We begin with a nanobody of 123 residues that has no well-defined place on its target: the modelling cannot settle on how the two fit together. That target is a glycosyltransferase family 2 protein from Phocaeicola coprocola, possibly just one domain of it.

Here is the target: MKLSIIVPMCNSEKYIRTCLDSLVKQDLCIDDYEIIIINYGSSDNSEEIVKEYMKQYPQILLYSQENGGQSKARNKGISLARGQYVCLVHSPYN

And here is the starting nanobody: QVQLQESGGGLVQAGDSLRLSCAASGRISSTNPMGWFRQAPGKEREFVAASGYKTYYADSVKGRFTISRNNAKNTVYLQMNSLKPEDTAVYYCVASDYTIYGRGYRPSDFPYWGQGTQVTVSS

Modelled complex:
Amino acid sequence: MKLSIIVPMCNSEKYIRTCLDSLVKQDLCIDDYEIIIINYGSSDNSEEIVKEYMKQYPQILLYSQENGGQSKARNKGISLARGQYVCLVHSPYN
Amino acid sequence: QVQLQESGGGLVQAGDSLRLSCAASGRISSTNPMGWFRQAPGKEREFVAASGYKTYYADSVKGRFTISRNNAKNTVYLQMNSLKPEDTAVYYCVASDYTIYGRGYRPSDFPYWGQGTQVTVSS
């Protein structure tokens, strides 16, 4: 595992498709990277959109928790990361 | 903060059965995984079984072990049938306070761990 991409997500239904489309185009083998989505209390379609992508992209992992703020979600994603390198991504619709 | 208490470990002979129990000090959502890892002497902790969004078993225990839950009692059970000497280990109850979707469970996926209960299977 070379790269872990951490995506804190809350109420991002307008952004998350574009974000995931970009992230799944990595020039890496599927076993060399992971996309860790931390959903923290979305009330829109964000979670369902991610689940749809997970059917096609097994490198996407989804963790759902209560809303404790973006910093807690980011820290959770970092604690779950297995990559040699960690990249943090922010949604513009938070 | 969730505390986990295992029970039901012991010494048995190969072919015997044991049932492990683990009670949580607080409510665990039915979709948040509760389950078991084990550690044999000199080995890494390995996944055994978990019940949450989906139920998963390690290949080494499929068909022999059955996980079940009583969500009203915040308790998870591991029925271990046809025990083998290689099942000898400390069995740790684990739980999470979030729903996990995706492939496999790792030790880092679980913020809560019990003290462990010893299971010894003699030949």

Every structure and binding outcome you will meet is computed, with no experiment behind it. We number residues sequentially along each chain, not by an antibody scheme. Each design edits the best one so far, which we call the parent sequence.

## Design 1: Y98H and Y101L

We first replace two tyrosines in the nanobody's CDR3 loop, using Y98H and Y101L. Neither has contacts we can trust yet. The variant's predicted interaction loses strength against the parent sequence. It still has no reliable placement, so contacts cannot tell us why, and we drop both edits.

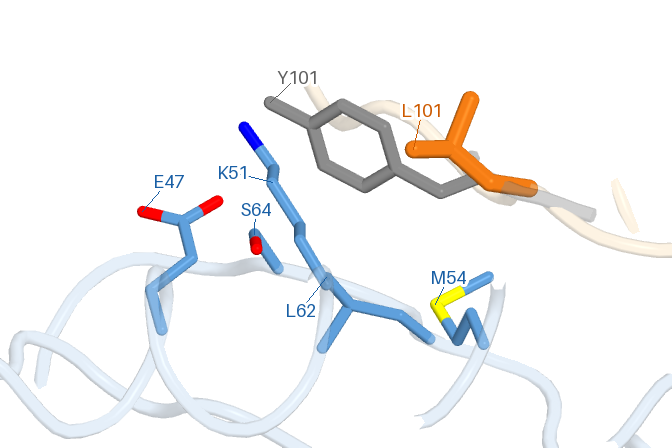
Y101L near the target's Glu47, Lys51, Met54, Leu62 and Ser64, with the old side chain gray, the new one orange and target residues blue. Only one of the repeated predictions is pictured each time, with dashes for its possible hydrogen bonds; the text goes by what most predictions agree on, which may be fewer bonds.

## Design 2: D109E

D109E lengthens an acidic CDR3 side chain by one carbon, again with no known contacts to start from. Relative to the parent sequence, it is predicted to bind far better. A defined complex appears, with Glu109 hydrogen bonding to and packing against Tyr63, on a target strand. The extra reach probably lets the carboxylate meet the tyrosine's hydroxyl. We keep D109E.

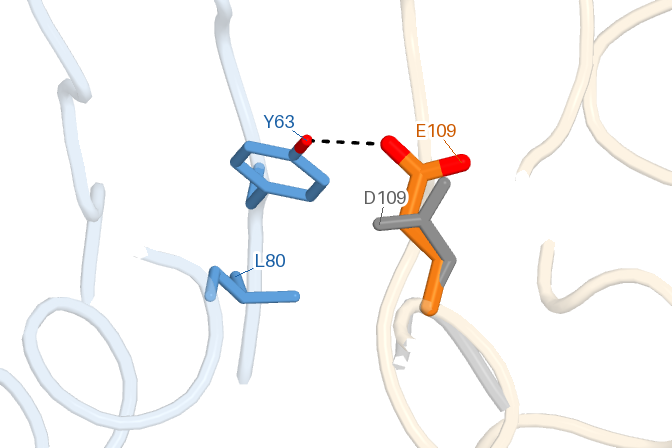
D109E beside the target's Tyr63 and Leu80.

## Design 3: G102R

G102R puts a long, charged side chain on a CDR3 glycine that only grazes the target's Leu62. As a result, predicted affinity decreases. Arg102 rests on the target's Leu61, and the nanobody's Tyr101 gains contact with the target's Ser64, so added contacts evidently need not help. Perhaps the loop needs glycine's flexibility. Gly102 stays.

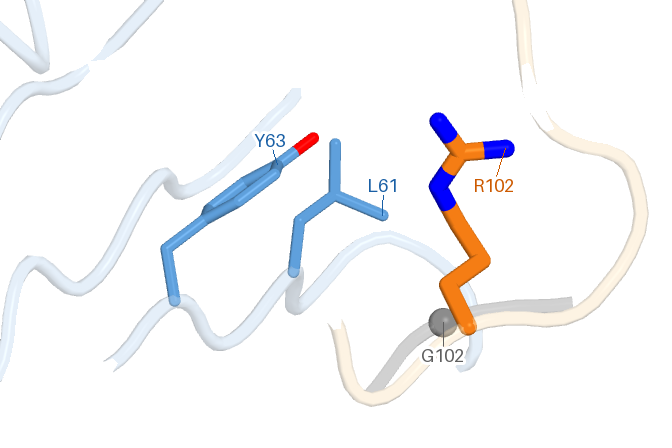
G102R with the target's Leu61 and Tyr63.

## Design 4: Y56E and Y98F

Y56E changes a CDR2 residue with no lasting target contact. Y98F removes the hydroxyl from a ring lying against the target's Tyr63, Gln65 and Lys76. Set against the parent sequence, this variant is a stronger predicted binder. Glu56 makes no lasting contact either, while Phe98 keeps those neighbors and adds Leu80, on a target helix. A less polar ring may suit that leucine, though we cannot separate the edits. Both carry forward.

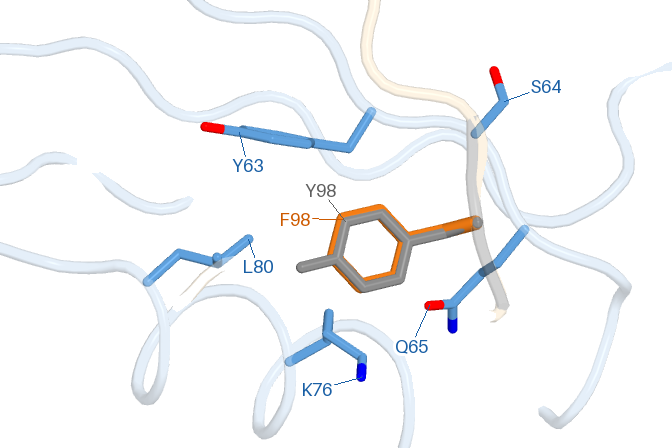
Y98F among the target's Tyr63, Ser64, Gln65, Lys76 and Leu80.

## Design 5: Y101F

Y101F removes another hydroxyl. The nanobody's Tyr101 hydrogen bonds to the target's Glu47, packs against Glu47, Lys51, Leu62 and Ser64, and forms a backbone-to-backbone hydrogen bond with Leu62. The modelled interaction keeps roughly the strength of the parent sequence. Phe101 retains everything except the bond to Glu47, suggesting that ring and backbone do most of the work. We stay with tyrosine.

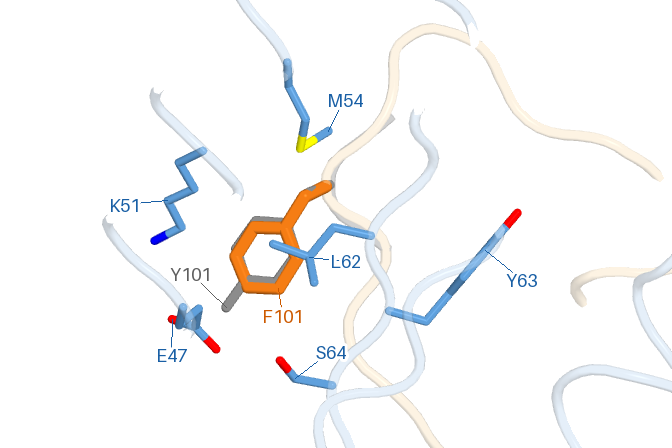
Y101F with the target's Glu47, Lys51, Met54, Leu62, Tyr63 and Ser64.

## Design 6: R106L

Now take R106L in CDR3. Arg106 forms a salt bridge with the target's Glu34 and hydrogen bonds to Tyr63 and the Leu80 backbone, but also lies against the like-charged Arg82. Relative to the parent sequence, R106L is expected to bind about the same. Leu106 keeps only the Arg82 packing, and the nanobody's Phe98 loses contact with the target's Gln65. Relief from repulsion may offset the lost bonds. Arginine remains.

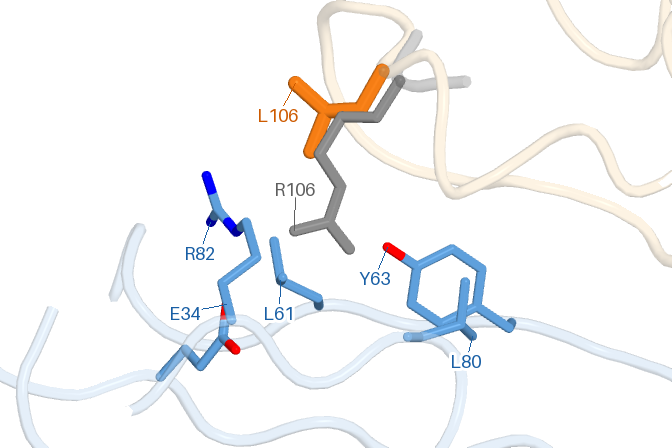
R106L with the target's Glu34, Leu61, Tyr63, Leu80 and Arg82.

## Design 7: D97E and T99K

D97E lengthens a CDR3 aspartate that forms a salt bridge with the target's Lys76. T99K replaces a threonine whose backbone hydrogen bonds to that of the target's Ser64. With these edits, predicted affinity decreases sharply, and the complex is no longer well defined. Either longer side chain might disturb the loop's fit. We keep neither.

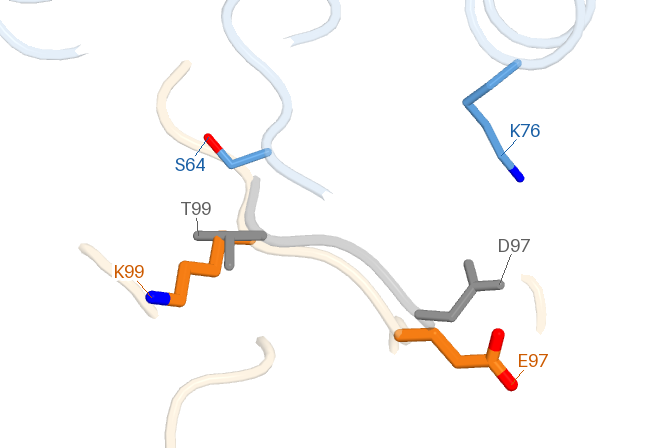
T99K and D97E with the target's Ser64 and Lys76.

## Design 8: Y101E and E109H

Y101E replaces the ring lying between the target's Leu62 strand and its Glu47 and Lys51 helix. E109H replaces the glutamate that bonds to the target's Tyr63 and here also touches Leu80. Set against the parent sequence, this is a much weaker predicted binder, with no dependable placement. Losing the ring, putting an acid near Glu47 or losing the Tyr63 bond could each contribute. Both edits are dropped.

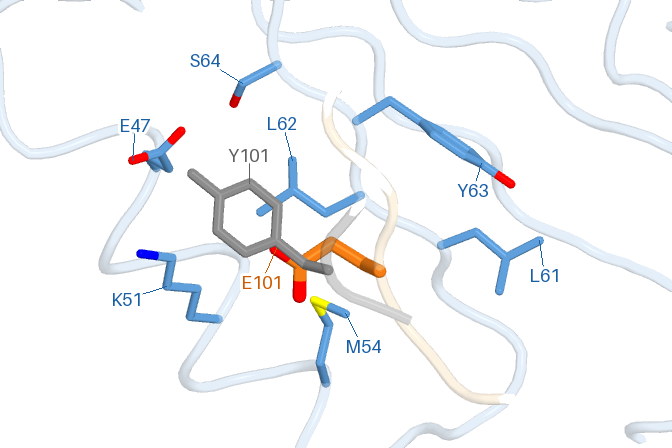
Y101E, with the variant laid onto the earlier design's pose, near the target's Glu47, Lys51, Met54 and Leu61 to Ser64.

## Design 9: P111Y

P111Y changes a proline late in CDR3 that has no persistent target contact. The computed interaction keeps about the strength of the parent sequence. Tyr111 finds no regular partner either, which probably explains why so much added bulk matters so little. Proline stays.

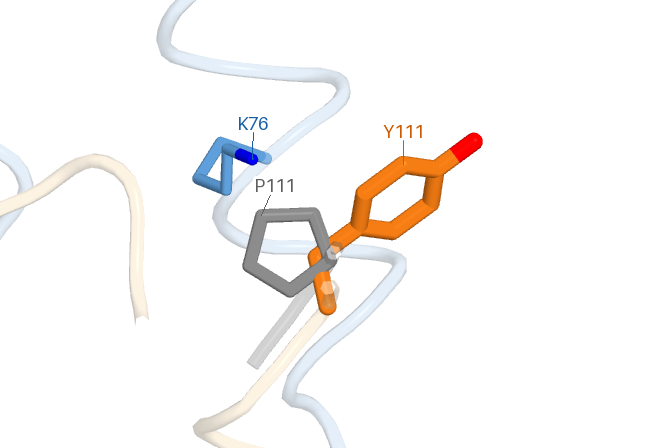
P111Y shown with the target's Lys76.

## Design 10: E109V

E109V puts a short, branched hydrocarbon in place of the glutamate that bonds to the target's Tyr63 and packs against Tyr63 and Leu80. Relative to the parent sequence, it is predicted to bind far worse, and the defined complex disappears. Aspartate has the charge without the reach and valine has neither, so this position seems to need both. We retain Glu109.

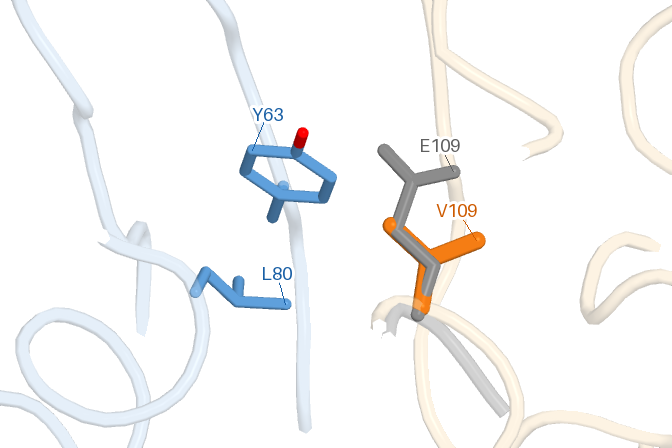
E109V beside the target's Tyr63 and Leu80.

## Design 11: D97H and Y101W

D97H removes the acid paired with the target's Lys76, while Y101W enlarges the ring resting on the target's Glu47, Lys51, Leu62 and Ser64. As a result, modelled affinity decreases steeply. No trustworthy arrangement remains. A broken salt bridge or a crowded tryptophan could be responsible, and we discard both edits.

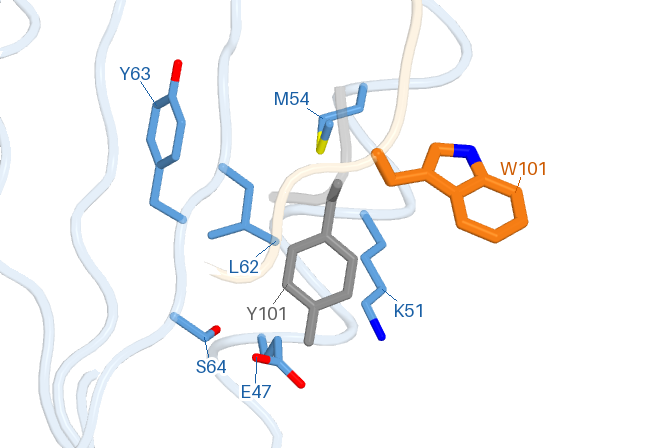
Y101W, with the variant laid onto the earlier design's pose, near the target's Glu47, Lys51, Met54 and Leu62 to Ser64.

## Design 12: T99Y

T99Y puts a large ring on the residue whose backbone pairs with the target's Ser64. Set against the parent sequence, the variant is a far weaker predicted binder, and its position becomes uncertain. Tyrosine has the same backbone groups, so the side chain presumably matters indirectly: threonine is compact and favors the extended shape such pairing needs. Thr99 stays.

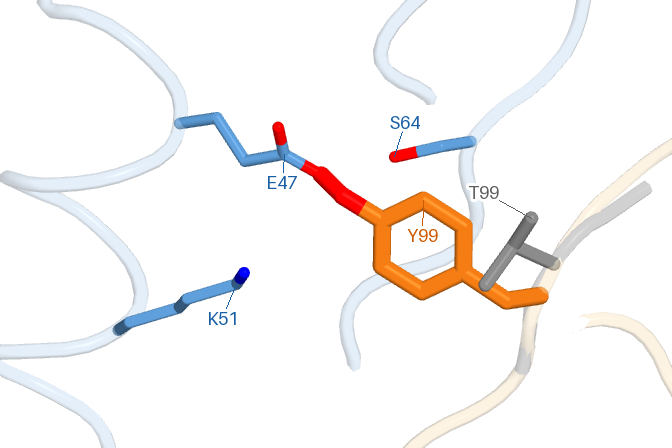
T99Y with the target's Glu47, Lys51 and Ser64.

## Design 13: I100V and P111A

I100V trims one carbon from a CDR3 residue lying on the target's Tyr63, and P111A replaces the proline with no regular partner. The predicted interaction gains strength over the parent sequence. Val100 still lies on Tyr63, Ala111 has no lasting contact, and the nanobody's Glu109 stops touching the target's Leu80. The contacts do not explain the gain, and neither edit can claim it alone. We adopt both.

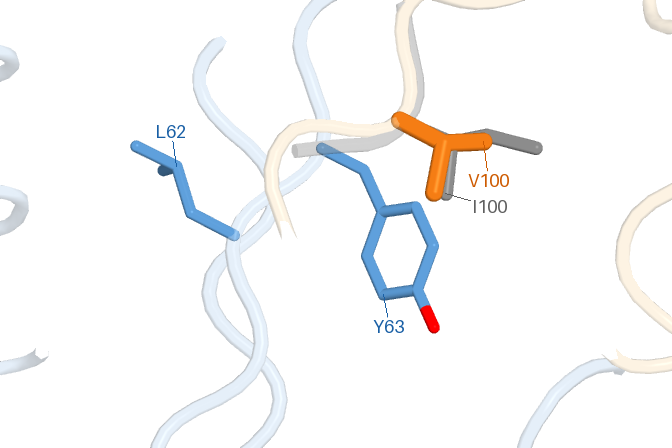
I100V with the target's Leu62 and Tyr63.

## Design 14: R106Y

R106Y replaces the arginine that bridges to the target's Glu34, bonds to Tyr63 and lies against Arg82. Relative to the parent sequence, it is expected to bind worse. Tyr106 packs against and hydrogen bonds to Arg82, and the nanobody's Glu109 regains the target's Leu80. The links to Glu34 and Tyr63 are gone, but leucine lost those too without a penalty, so the rigid ring may simply fit less well. We keep Arg106.

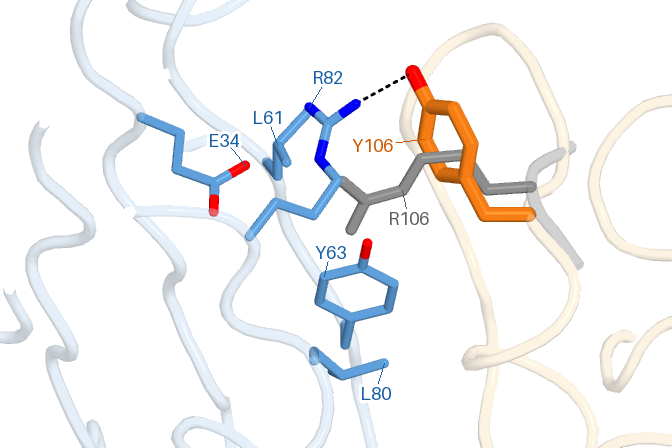
R106Y with the target's Glu34, Leu61, Tyr63, Leu80 and Arg82.

## Design 15: D97I and Y101W

D97I makes the partner of the target's Lys76 hydrophobic, and Y101W again enlarges the ring by the target's Glu47, Lys51, Leu62 and Ser64. With this pair, computed affinity decreases greatly, and the complex loses definition. As in design 11, the acid goes just as tryptophan arrives, so we cannot divide the blame. Neither edit survives.

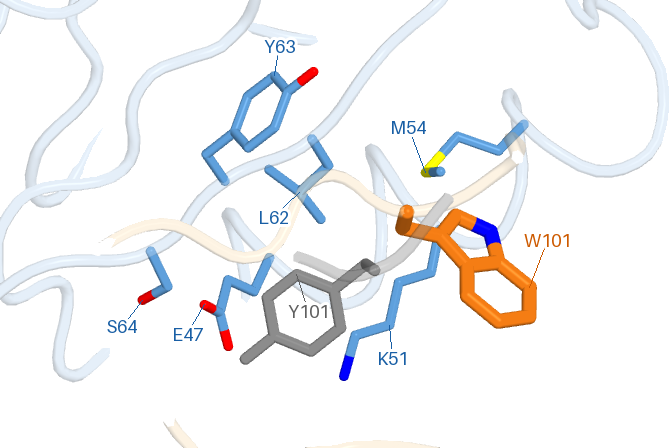
Y101W, with the variant laid onto the earlier design's pose, among the target's Glu47, Lys51, Met54 and Leu62 to Ser64.

## Design 16: T99K

T99K now comes alone, at the threonine paired with the backbone of the target's Ser64. Set against the parent sequence, it is a much weaker predicted binder. Lys99 keeps the backbone bond and packs on Ser64, while the nanobody's Tyr101 loses its Ser64 contact. Like tyrosine, lysine may be too large for this spot, and it could have been enough to spoil design 7. Threonine remains.

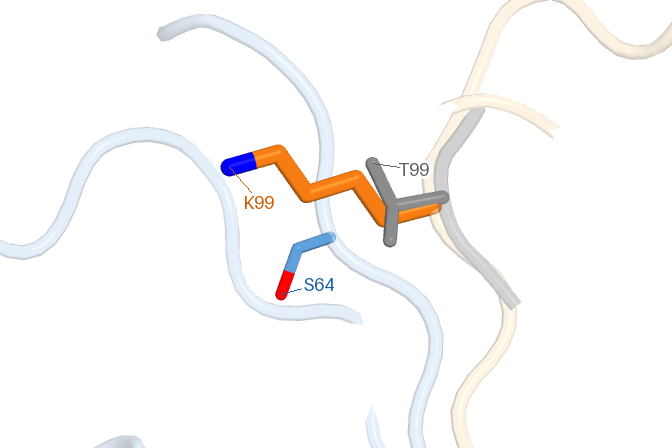
T99K beside the target's Ser64.

## Design 17: F98L

F98L swaps an aromatic ring for a smaller aliphatic side chain against the target's Tyr63, Gln65, Lys76 and Leu80. The modelled interaction gains strength over the parent sequence. Leu98 touches the same residues, so the contacts alone do not explain it, though leucine may settle among them more comfortably. We keep F98L.

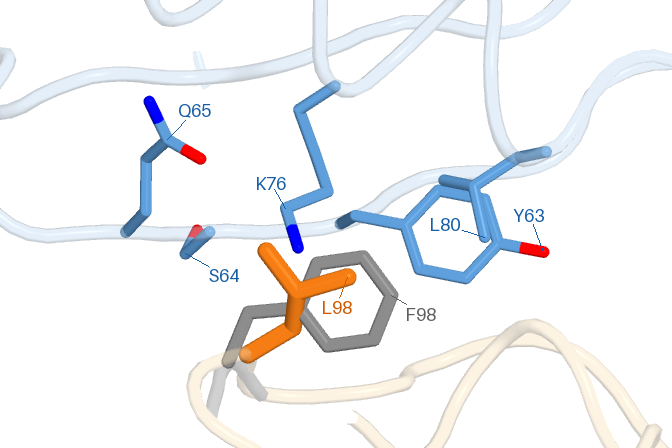
F98L among the target's Tyr63, Ser64, Gln65, Lys76 and Leu80.

## Design 18: S108N

S108N enlarges a CDR3 serine that just brushes the target's Ser79 and Leu80. Relative to the parent sequence, it is predicted to bind about the same. Asn108 packs against Leu80, but a polar amide probably gains little from a leucine. We leave the serine.

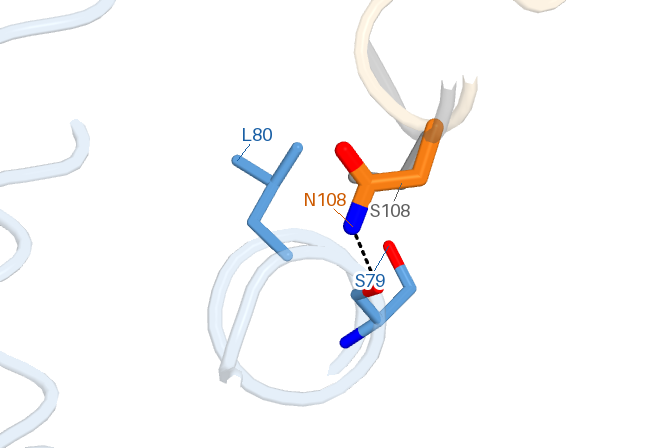
S108N with the target's Ser79 and Leu80.

## What the target wants

The best overall is design 17, carrying Y56E, Y98L, I100V, D109E and P111A relative to the start. It is predicted to bind far better than the starting nanobody, with a confidently modelled interface.

Here is its sequence: QVQLQESGGGLVQAGDSLRLSCAASGRISSTNPMGWFRQAPGKEREFVAASGYKTEYADSVKGRFTISRNNAKNTVYLQMNSLKPEDTAVYYCVASDLTVYGRGYRPSEFAYWGQGTQVTVSS

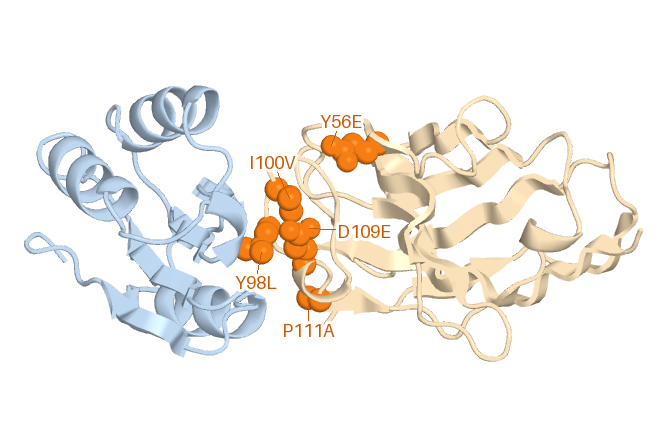
The whole final complex, with the target pale blue, the binder pale orange and side chains that differ from the start as orange spheres.

The predictions favor a CDR3 laid along the target's strand from Leu62 to Ser64, held by backbone hydrogen bonds from the nanobody's Thr99 and Tyr101. The target's Tyr63 is the hub, touched by nanobody residues 98, 100, 101, 106 and 109.

On the nanobody, they favor glutamate at 109 to reach that tyrosine, hydrophobic leucine at 98, compact threonine at 99 and glycine at 102. Tyrosine or phenylalanine serves at 101, and arginine or leucine at 106. The preferred design also has Val100 and keeps Asp97 paired with the target's Lys76, though neither position was edited alone. Positions 108 and 111 look more forgiving.

They argue against aspartate or valine at 109, lysine or tyrosine at 99, arginine at 102 and tyrosine at 106. Replacing Asp97, or putting leucine, glutamate or tryptophan at 101, also calls for caution, although those edits fared poorly only as members of pairs.